Substitutions in a minibinder against a reactive intermediate/imine deaminase

The target was a reactive intermediate/imine deaminase from Actinomycetes. Its site consisted almost entirely of loops, which presented prolines, small polar side chains, exposed backbone and a few charged groups.

Target sequence: MTDRIAVSTTDAPPPAHTFSQGVRRGPFLQVSGQGPVDPATSEYLHAGDVKAQTIRTLQNVEAILAAGGATFDDVMMLRVYLTTRDDFGLMNEAYGEFVGARVASGVLPARTTVFTGLPREEMLVEIDALAVLA

Starting binder sequence: HRKLSPEEQEADDAESRANQREMLAGWRQVARQHGVPEAEFDRLVARARELVREELGDDPEPKAFNRAFFKHLRRLIKEYLARAAQ

Backbone model:
């Protein structure tokens, strides 16, 4: 029987709500939506700067992936949540640079981008990830 | 960072205190998931508060407190886990 386990690390921000940083069952690893939070201080960073926020957010996703034994090469799907269409181009530049550098296979993850409200005023971007390990 | 009105400062301080409670609960959850006993977590929290007092004095602004406190708490948790793994 394959147990469902919490994936947890001190290298990503603590969960701000009653949820796990990540959850793993068998080869599946779901990373909870991350924001541009400094794991050391628990502060939201880079107000007004969606590129810097995207990088910080992806770094937090990466830390949880690593805690679950995964890399971006294992990621099947990333969901990107933005607060405004005005930020899409800049987010996409940062995302492309960061994720592209981390996918050795050359097969980029699937992606969906949605425009919506987010839980903090300074938060311009949130990203979650589903990985499938070999 | 622009200068806040008194009402804006109080709202900002209240938000910082609420964020502190949520983040502390989150770090407790992370520590528990790594097998840190509740009593030991409480000791690490107390130690982090002492370190903030040494760094910033007795009555820092809530945002400054949070930054220093969580930085120390995270470090202390990591150090505890490193020792426990020996």
């Amino acid at each position: 029987m394959t147990d469902r386990i919490a994936v947890s690390t001190t290298d990503a921000p603590p969960p701000a709500h009653t949820f796990s940083q990540g959850v793993r069952r068998g080869p599946f690893l779901q990373v909870s939506g991350q924001g541009p939070v400094d794991p050391a201080t628990s502060e939201y960073l880079h107000a007004g700067d969606v590129k810097a926020q995207t990088i910080r957010t992806l770094q937090n996703v990466e830390a949880i992936l690593a805690a679950g034994g995964a890399t971006f090469d294992d990621v099947m799907m990333l969901r990107v949540y933005l607060t405004t269409r005005d930020d899409f181009g800049l987010m996409n530049e940062a995302y492309g640079e960061f994720v592209g550098a981390r996918v050795a296979s050359g097969v980029l993850p699937a992606r969906t981008t949605v425009f919506t409200g987010l839980p903090r005023e300074e938060m311009l971007v949130e990203i979650d990830a589903l990985a499938v390990l070999a | 960072h622009r200068k806040l009105s008194p009402e804006e400062q109080e709202a900002d301080d209240a938000e910082s205190r609420a964020n502190q409670r949520e983040m502390l609960a989150g770090w407790r959850q992370v520590a528990r998931q790594h097998g840190v006993p509740e009593a030991e977590f409480d000791r690490l929290v107390a130690r982090a508060r002492e370190l903030v007092r040494e760094e910033l004095g007795d009555d820092p602004e809530p945002k400054a407190f949070n930054r220093a406190f969580f930085k120390h708490l995270r470090r202390l948790i990591k150090e505890y886990l490193a020792r426990a793994a020996q």

The 86-residue binder met the site with helices 1 and 3. Helix 1 lay against target S8, T10, P14, F19, S42 and R120, while helix 3 covered target T10, D11 and the loop from P39 to E43. All structures and effects on binding were computed with a model, not measured. Each mutant was made from the template, meaning the best design up to that point.

1. Three helix 1 substitutions, E to I at position 22, Q to Y at position 29 and V to A at position 30, made predicted binding much weaker. Binder Q29 had hydrogen-bonded to the backbone of target F19, whereas E22 and V30 had only grazed the target. The mutant could not be placed reliably, and no single substitution could be blamed.

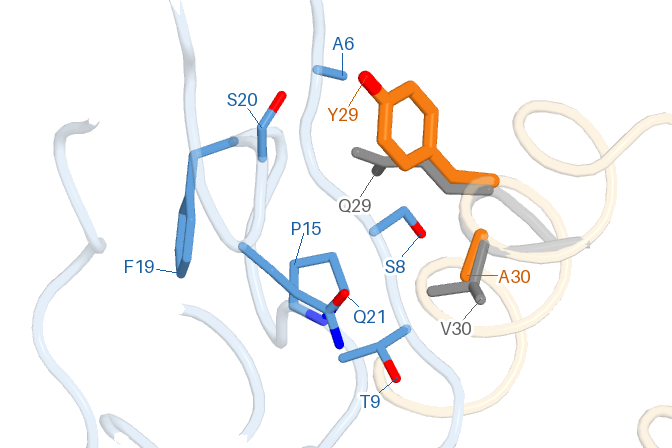
Q to Y at position 29 and V to A at position 30, laid onto the template's pose near target S8, P15 and F19, with old side chains gray, new ones orange and target residues blue. These views use one predicted model apiece and draw its polar contacts as dashes; the discussion ignores those that don't recur across predictions.

2. V to L at position 30 was predicted to weaken binding. The helix 1 valine had sat loosely among target S8, T9, T10, P14, P15 and Q21. Leucine packed against S8, but binder Q33 lost its own packing there, suggesting that the longer side chain crowded its neighbour.

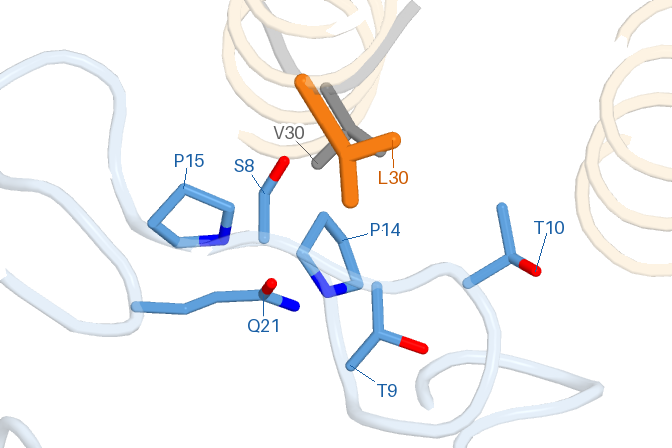
V to L at position 30, with target S8, T10, P15 and Q21.

3. With G to A at position 26, predicted binding was far weaker. The glycine, in helix 1, had lightly brushed target P14 and P15, and the mutant had no dependable binding geometry. The helix probably passed too close to these prolines to leave room for even a methyl group.

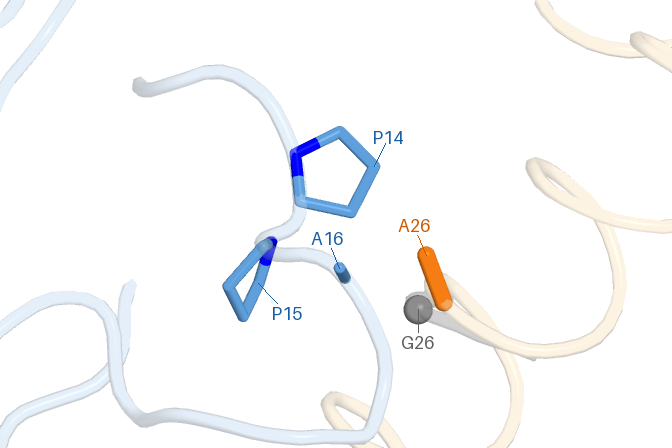
G to A at position 26, with target P14, P15 and A16.

4. K to R at position 78, in helix 3, was predicted to strengthen binding, and this mutant became the template. Arginine kept the lysine's packing against target T10 and its salt bridge with D11, and added a hydrogen bond to T10. Its broad guanidinium group appeared better able to serve these adjacent residues at once.

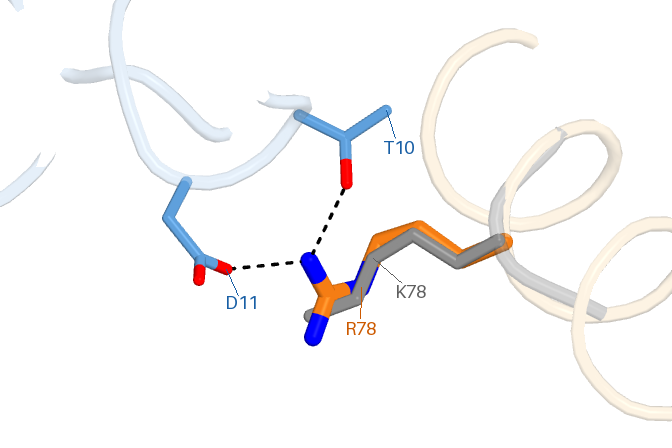
K to R at position 78, with target T10 and D11.

5. Predicted binding was stronger after R to W at position 74, which was carried forward. The helix 3 arginine had packed against target P39 and A40 and hydrogen-bonded to the backbone of T10 and P39. Tryptophan kept all but the bond to P39. Its rigid indole may have suited the nonpolar proline and alanine better while still offering a hydrogen-bond donor. Elsewhere, binder V30 gained packing against target P15, and binder E22 lost packing against target A16.

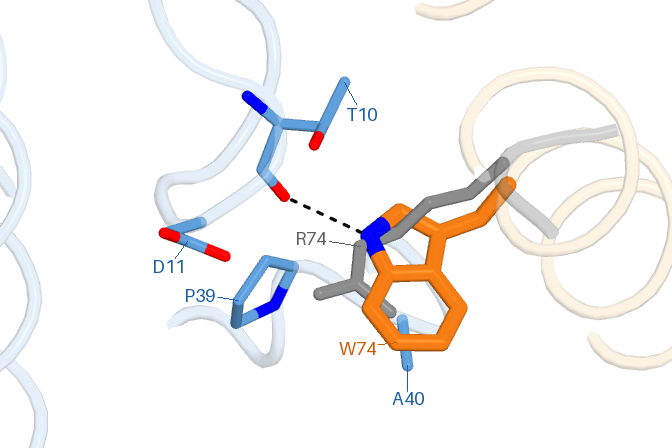
R to W at position 74, with target T10, D11, P39 and A40.

6. Combining Q to T at position 33, H to Q at position 34 and A to D at position 64 left predicted binding about the same, and the template was retained. In helix 1, T33 gave up a hydrogen bond to target S8 but packed against A6 as well as S8. Binder Q34 preserved the histidine's hydrogen bonds to S8 without its packing, and position 64 in helix 3 made no steady contact in either form. Binder E15, F70 and K71 lost contacts with target R120, T41 and A40, respectively, at no evident net cost.

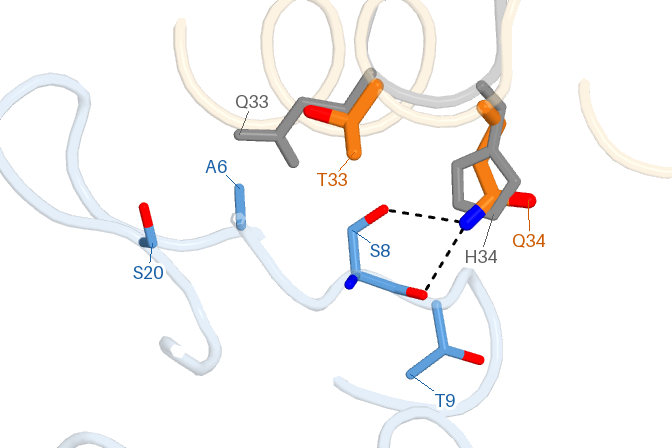
Q to T at position 33 and H to Q at position 34, with target A6, S8, T9 and S20.

7. E to R at position 15 had little effect on predicted binding and was not kept. The helix 1 glutamate had formed a salt bridge with target R120, while the arginine found no lasting partner. Tolerance of this charge reversal implied that the bridge contributed little.

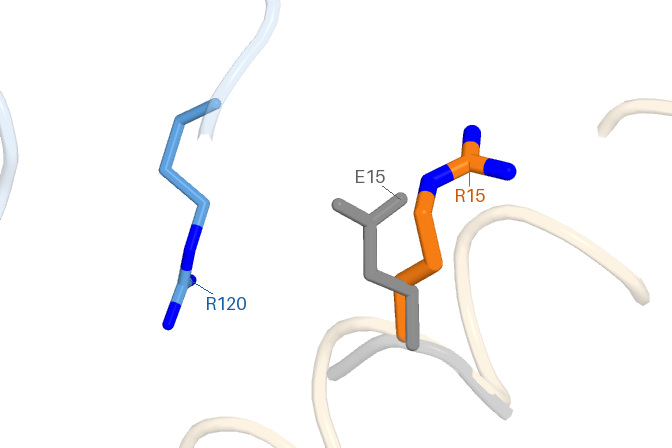
E to R at position 15, with target R120.

8. W to F at position 27 was predicted to weaken binding greatly. From helix 1, the tryptophan had linked separate target loops, packing against T10 and P14 and hydrogen-bonding to S42. Phenylalanine is smaller and has no ring NH, and either difference could explain why no convincing complex was obtained.

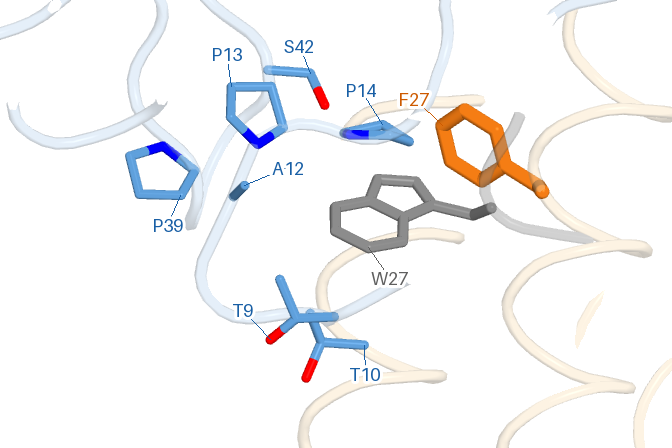
W to F at position 27, with target T10, P14, P39 and S42.

9. V to Y at position 30 made predicted binding much weaker. In the template, the valine packed against target S8 and P15, but with tyrosine the binder's placement became uncertain. Together with the milder penalty for leucine, this pointed to a space too tight for large side chains.

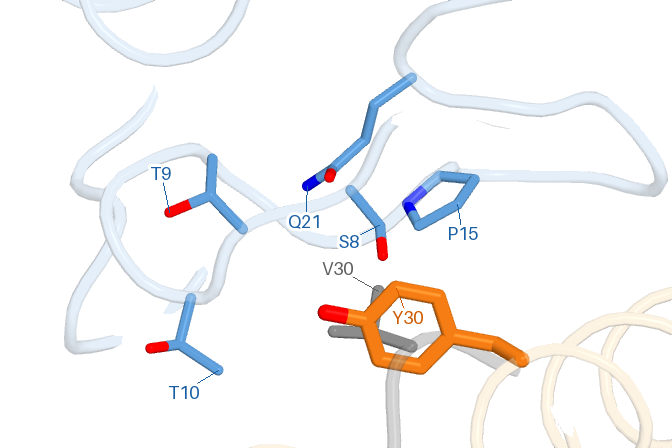
V to Y at position 30, with target S8, T10, P15 and Q21.

10. A mutant carrying M to K at position 23, R to K at position 67 and R to E at position 78 was predicted to bind far more weakly. In helix 1, K23 gained a hydrogen bond to the backbone of target S42 but lost the methionine's packing against P14. In helix 3, K67 still touched target E43 but lost the salt bridge and the contact with T41. Binder E78 kept a hydrogen bond to target T10 but set a negative charge beside D11 in place of a salt bridge. Binder W27, Q29 and Q33 also lost contacts. Repulsion from D11 was a plausible contributor, although its share was not isolated.

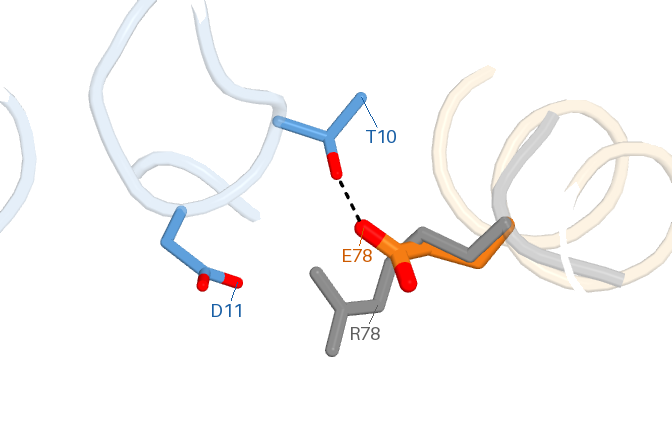
R to E at position 78, with target T10 and D11.

11. Together, G to K at position 26, V to L at position 30 and R to K at position 67 sharply weakened predicted binding. The original residues had lain beside target P14 and P15, against S8 and P15, and against T41 and E43, respectively. The mutant gave no trustworthy arrangement to inspect. Since alanine at 26 and leucine at 30 had each been unfavorable alone, crowding along helix 1 was a likely cause.

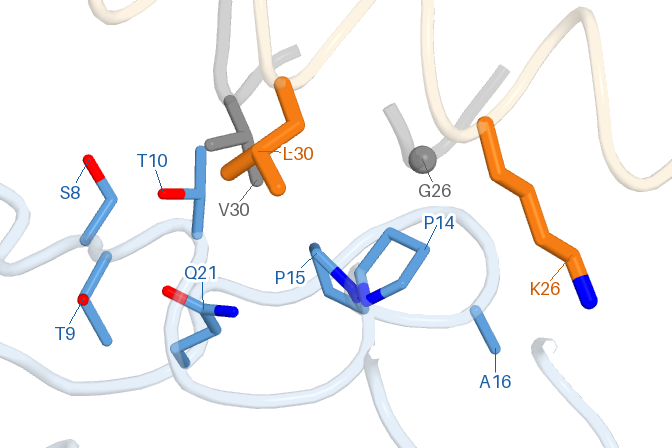
G to K at position 26 and V to L at position 30, with target S8, P14, P15 and A16.

12. Predicted binding was essentially unchanged by M to Y at position 23, so methionine stayed. Tyrosine packed against the same target residues, P14 and S42, suggesting that this helix 1 position had room for a ring. Binder W27 lost its hydrogen bond to target S42, and binder Q33 shifted its packing from target S8 to A6. That hydrogen bond thus seemed dispensable here, hinting that tryptophan's size mattered more at position 27.

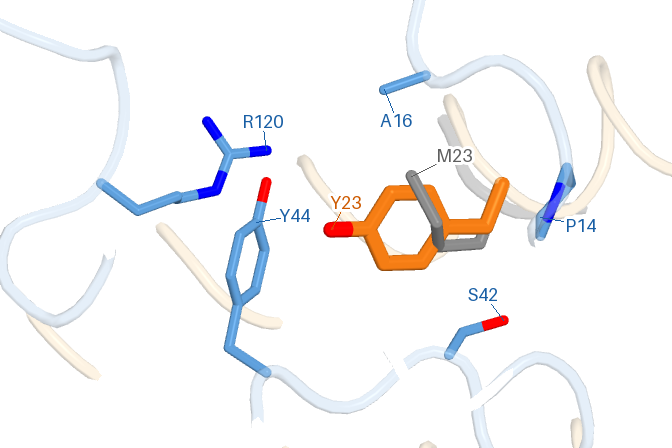
M to Y at position 23, with target P14, S42 and Y44.

13. E to L at position 22, W to H at position 27 and Q to M at position 29 were jointly predicted to weaken binding severely. They removed the side chains through which binder E22 had hydrogen-bonded to target H17 and binder Q29 to the backbone of target F19, along with the large ring resting on target T10 and P14. No reliable complex emerged. The earlier phenylalanine result made the loss of W27 the leading suspect, without excluding the other substitutions.

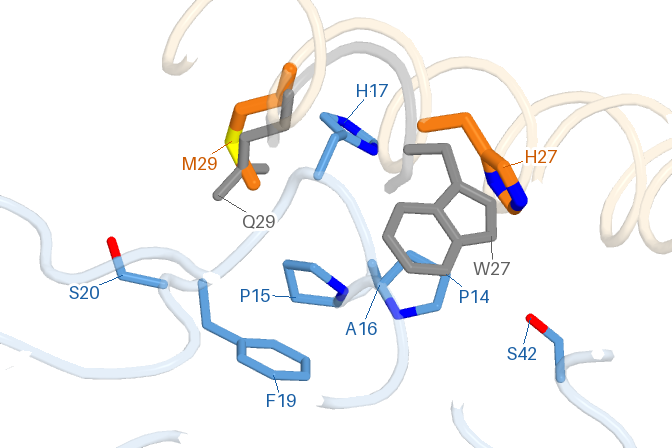
W to H at position 27 and Q to M at position 29, with target P14, H17, F19 and S42.

14. Q to D at position 33 neither strengthened nor weakened predicted binding appreciably, and it was not adopted. Like glutamine, aspartate packed against target S8 and hydrogen-bonded to it. Along helix 1, binder E22 gained packing against target A16 and a salt bridge with R120, while binder Q29 and H34 lost hydrogen bonding to target F19 and the S8 side chain, respectively. These shifts may have offset one another.

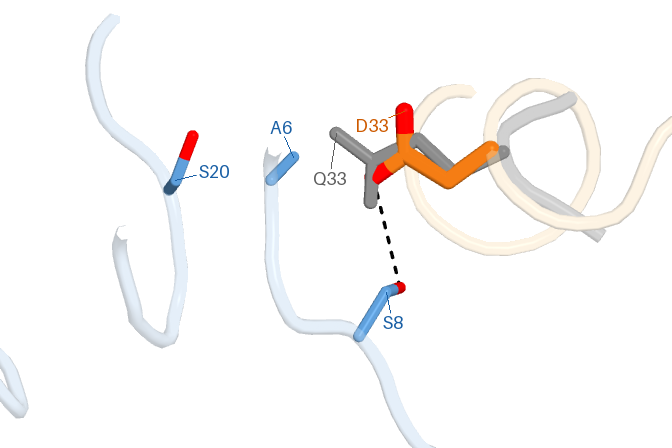
Q to D at position 33, with target A6, S8 and S20.

15. Three helix 1 substitutions, N to F at position 19, E to I at position 22 and H to Q at position 34, made predicted binding stronger, and all entered the template. Binder N19 had scarcely reached target R120 in the preceding template, whereas phenylalanine packed against S42, Y44 and R120. Binder I22 replaced a hydrogen bond to target H17 with packing against A16 and H17. Binder Q34 kept the hydrogen bonds to target S8 but not the packing, and binder Q33 gained contact with target A6. Wider nonpolar contact at 19 and 22 was a reasonable explanation, but none of the three was tested alone.

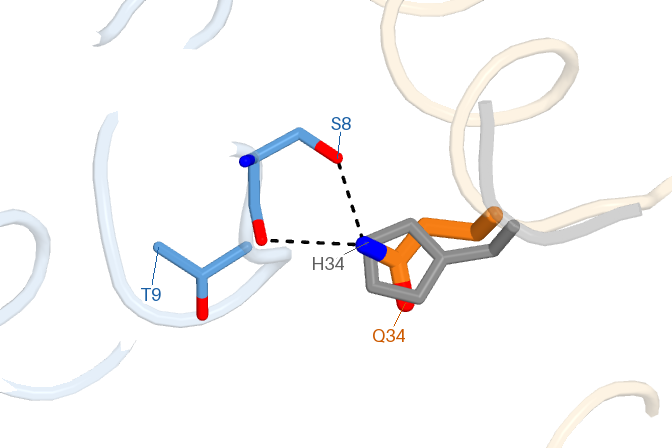
H to Q at position 34, with target S8 and T9.

16. With R to I at position 67, predicted binding was much weaker, and arginine was retained. The helix 3 arginine had packed against target E43 and formed a salt bridge with it, while the mutant could not be positioned with confidence. A short, branched, uncharged side chain presumably could not replace that pairing.

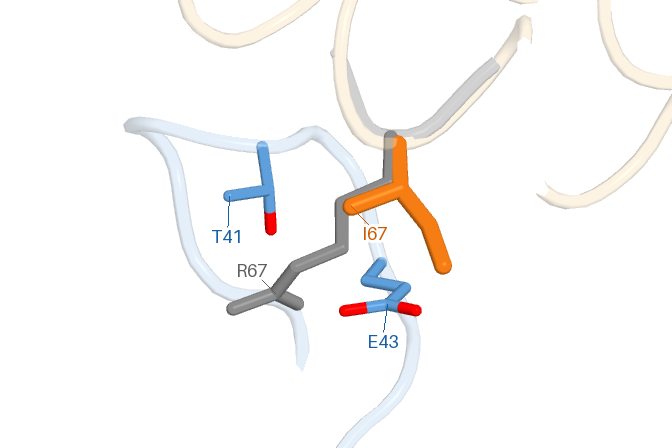
R to I at position 67, laid onto the template's pose, with target T41 and E43.

The best design overall was mutant 15, whose predicted binding was far stronger than that of the starting binder and whose interface was modelled with confidence. It carried N to F at position 19, E to I at position 22, H to Q at position 34, R to W at position 74 and K to R at position 78.

Final binder sequence: HRKLSPEEQEADDAESRAFQRIMLAGWRQVARQQGVPEAEFDRLVARARELVREELGDDPEPKAFNRAFFKHLWRLIREYLARAAQ

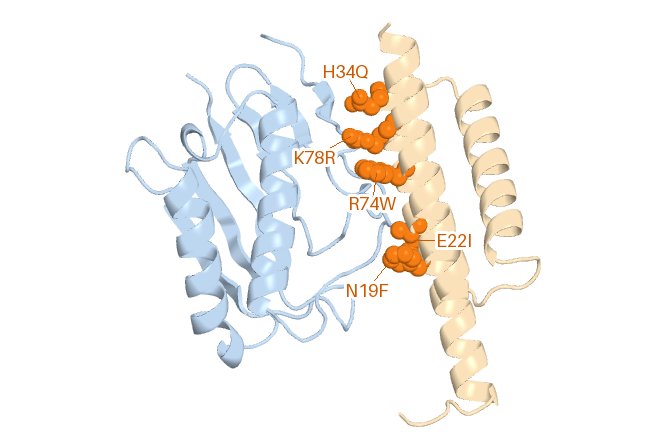
The whole final complex, with the target pale blue, the binder pale orange and the side chains that differ from the start as orange spheres.

On helix 1, the predictions favored a close fit around target T10, P14 and P15, with tryptophan at binder position 27, glycine at 26 and a compact valine at 30. Methionine or tyrosine served at 23 to cover target P14 and S42. Phenylalanine at 19, isoleucine at 22 and glutamine at 34 were favored as a set, extending packing to target Y44, R120, A16 and H17 while preserving hydrogen bonds to S8. Binder Q29 bonded to the target backbone, although it was never replaced alone, and positions 15 and 33 tolerated the alternatives tried.

On helix 3, the predictions favored tryptophan at 74 against target P39 and A40, and arginines at 67 and 78 opposite target E43 and D11. Binder F70 and K71 also contacted the target loop from A40 to S42 but were not varied. The predictions argued against added bulk at 26 or 30, a smaller ring at 27 and loss of the positive charge at 67, and, on the evidence of a combined mutant only, against an acidic residue at 78.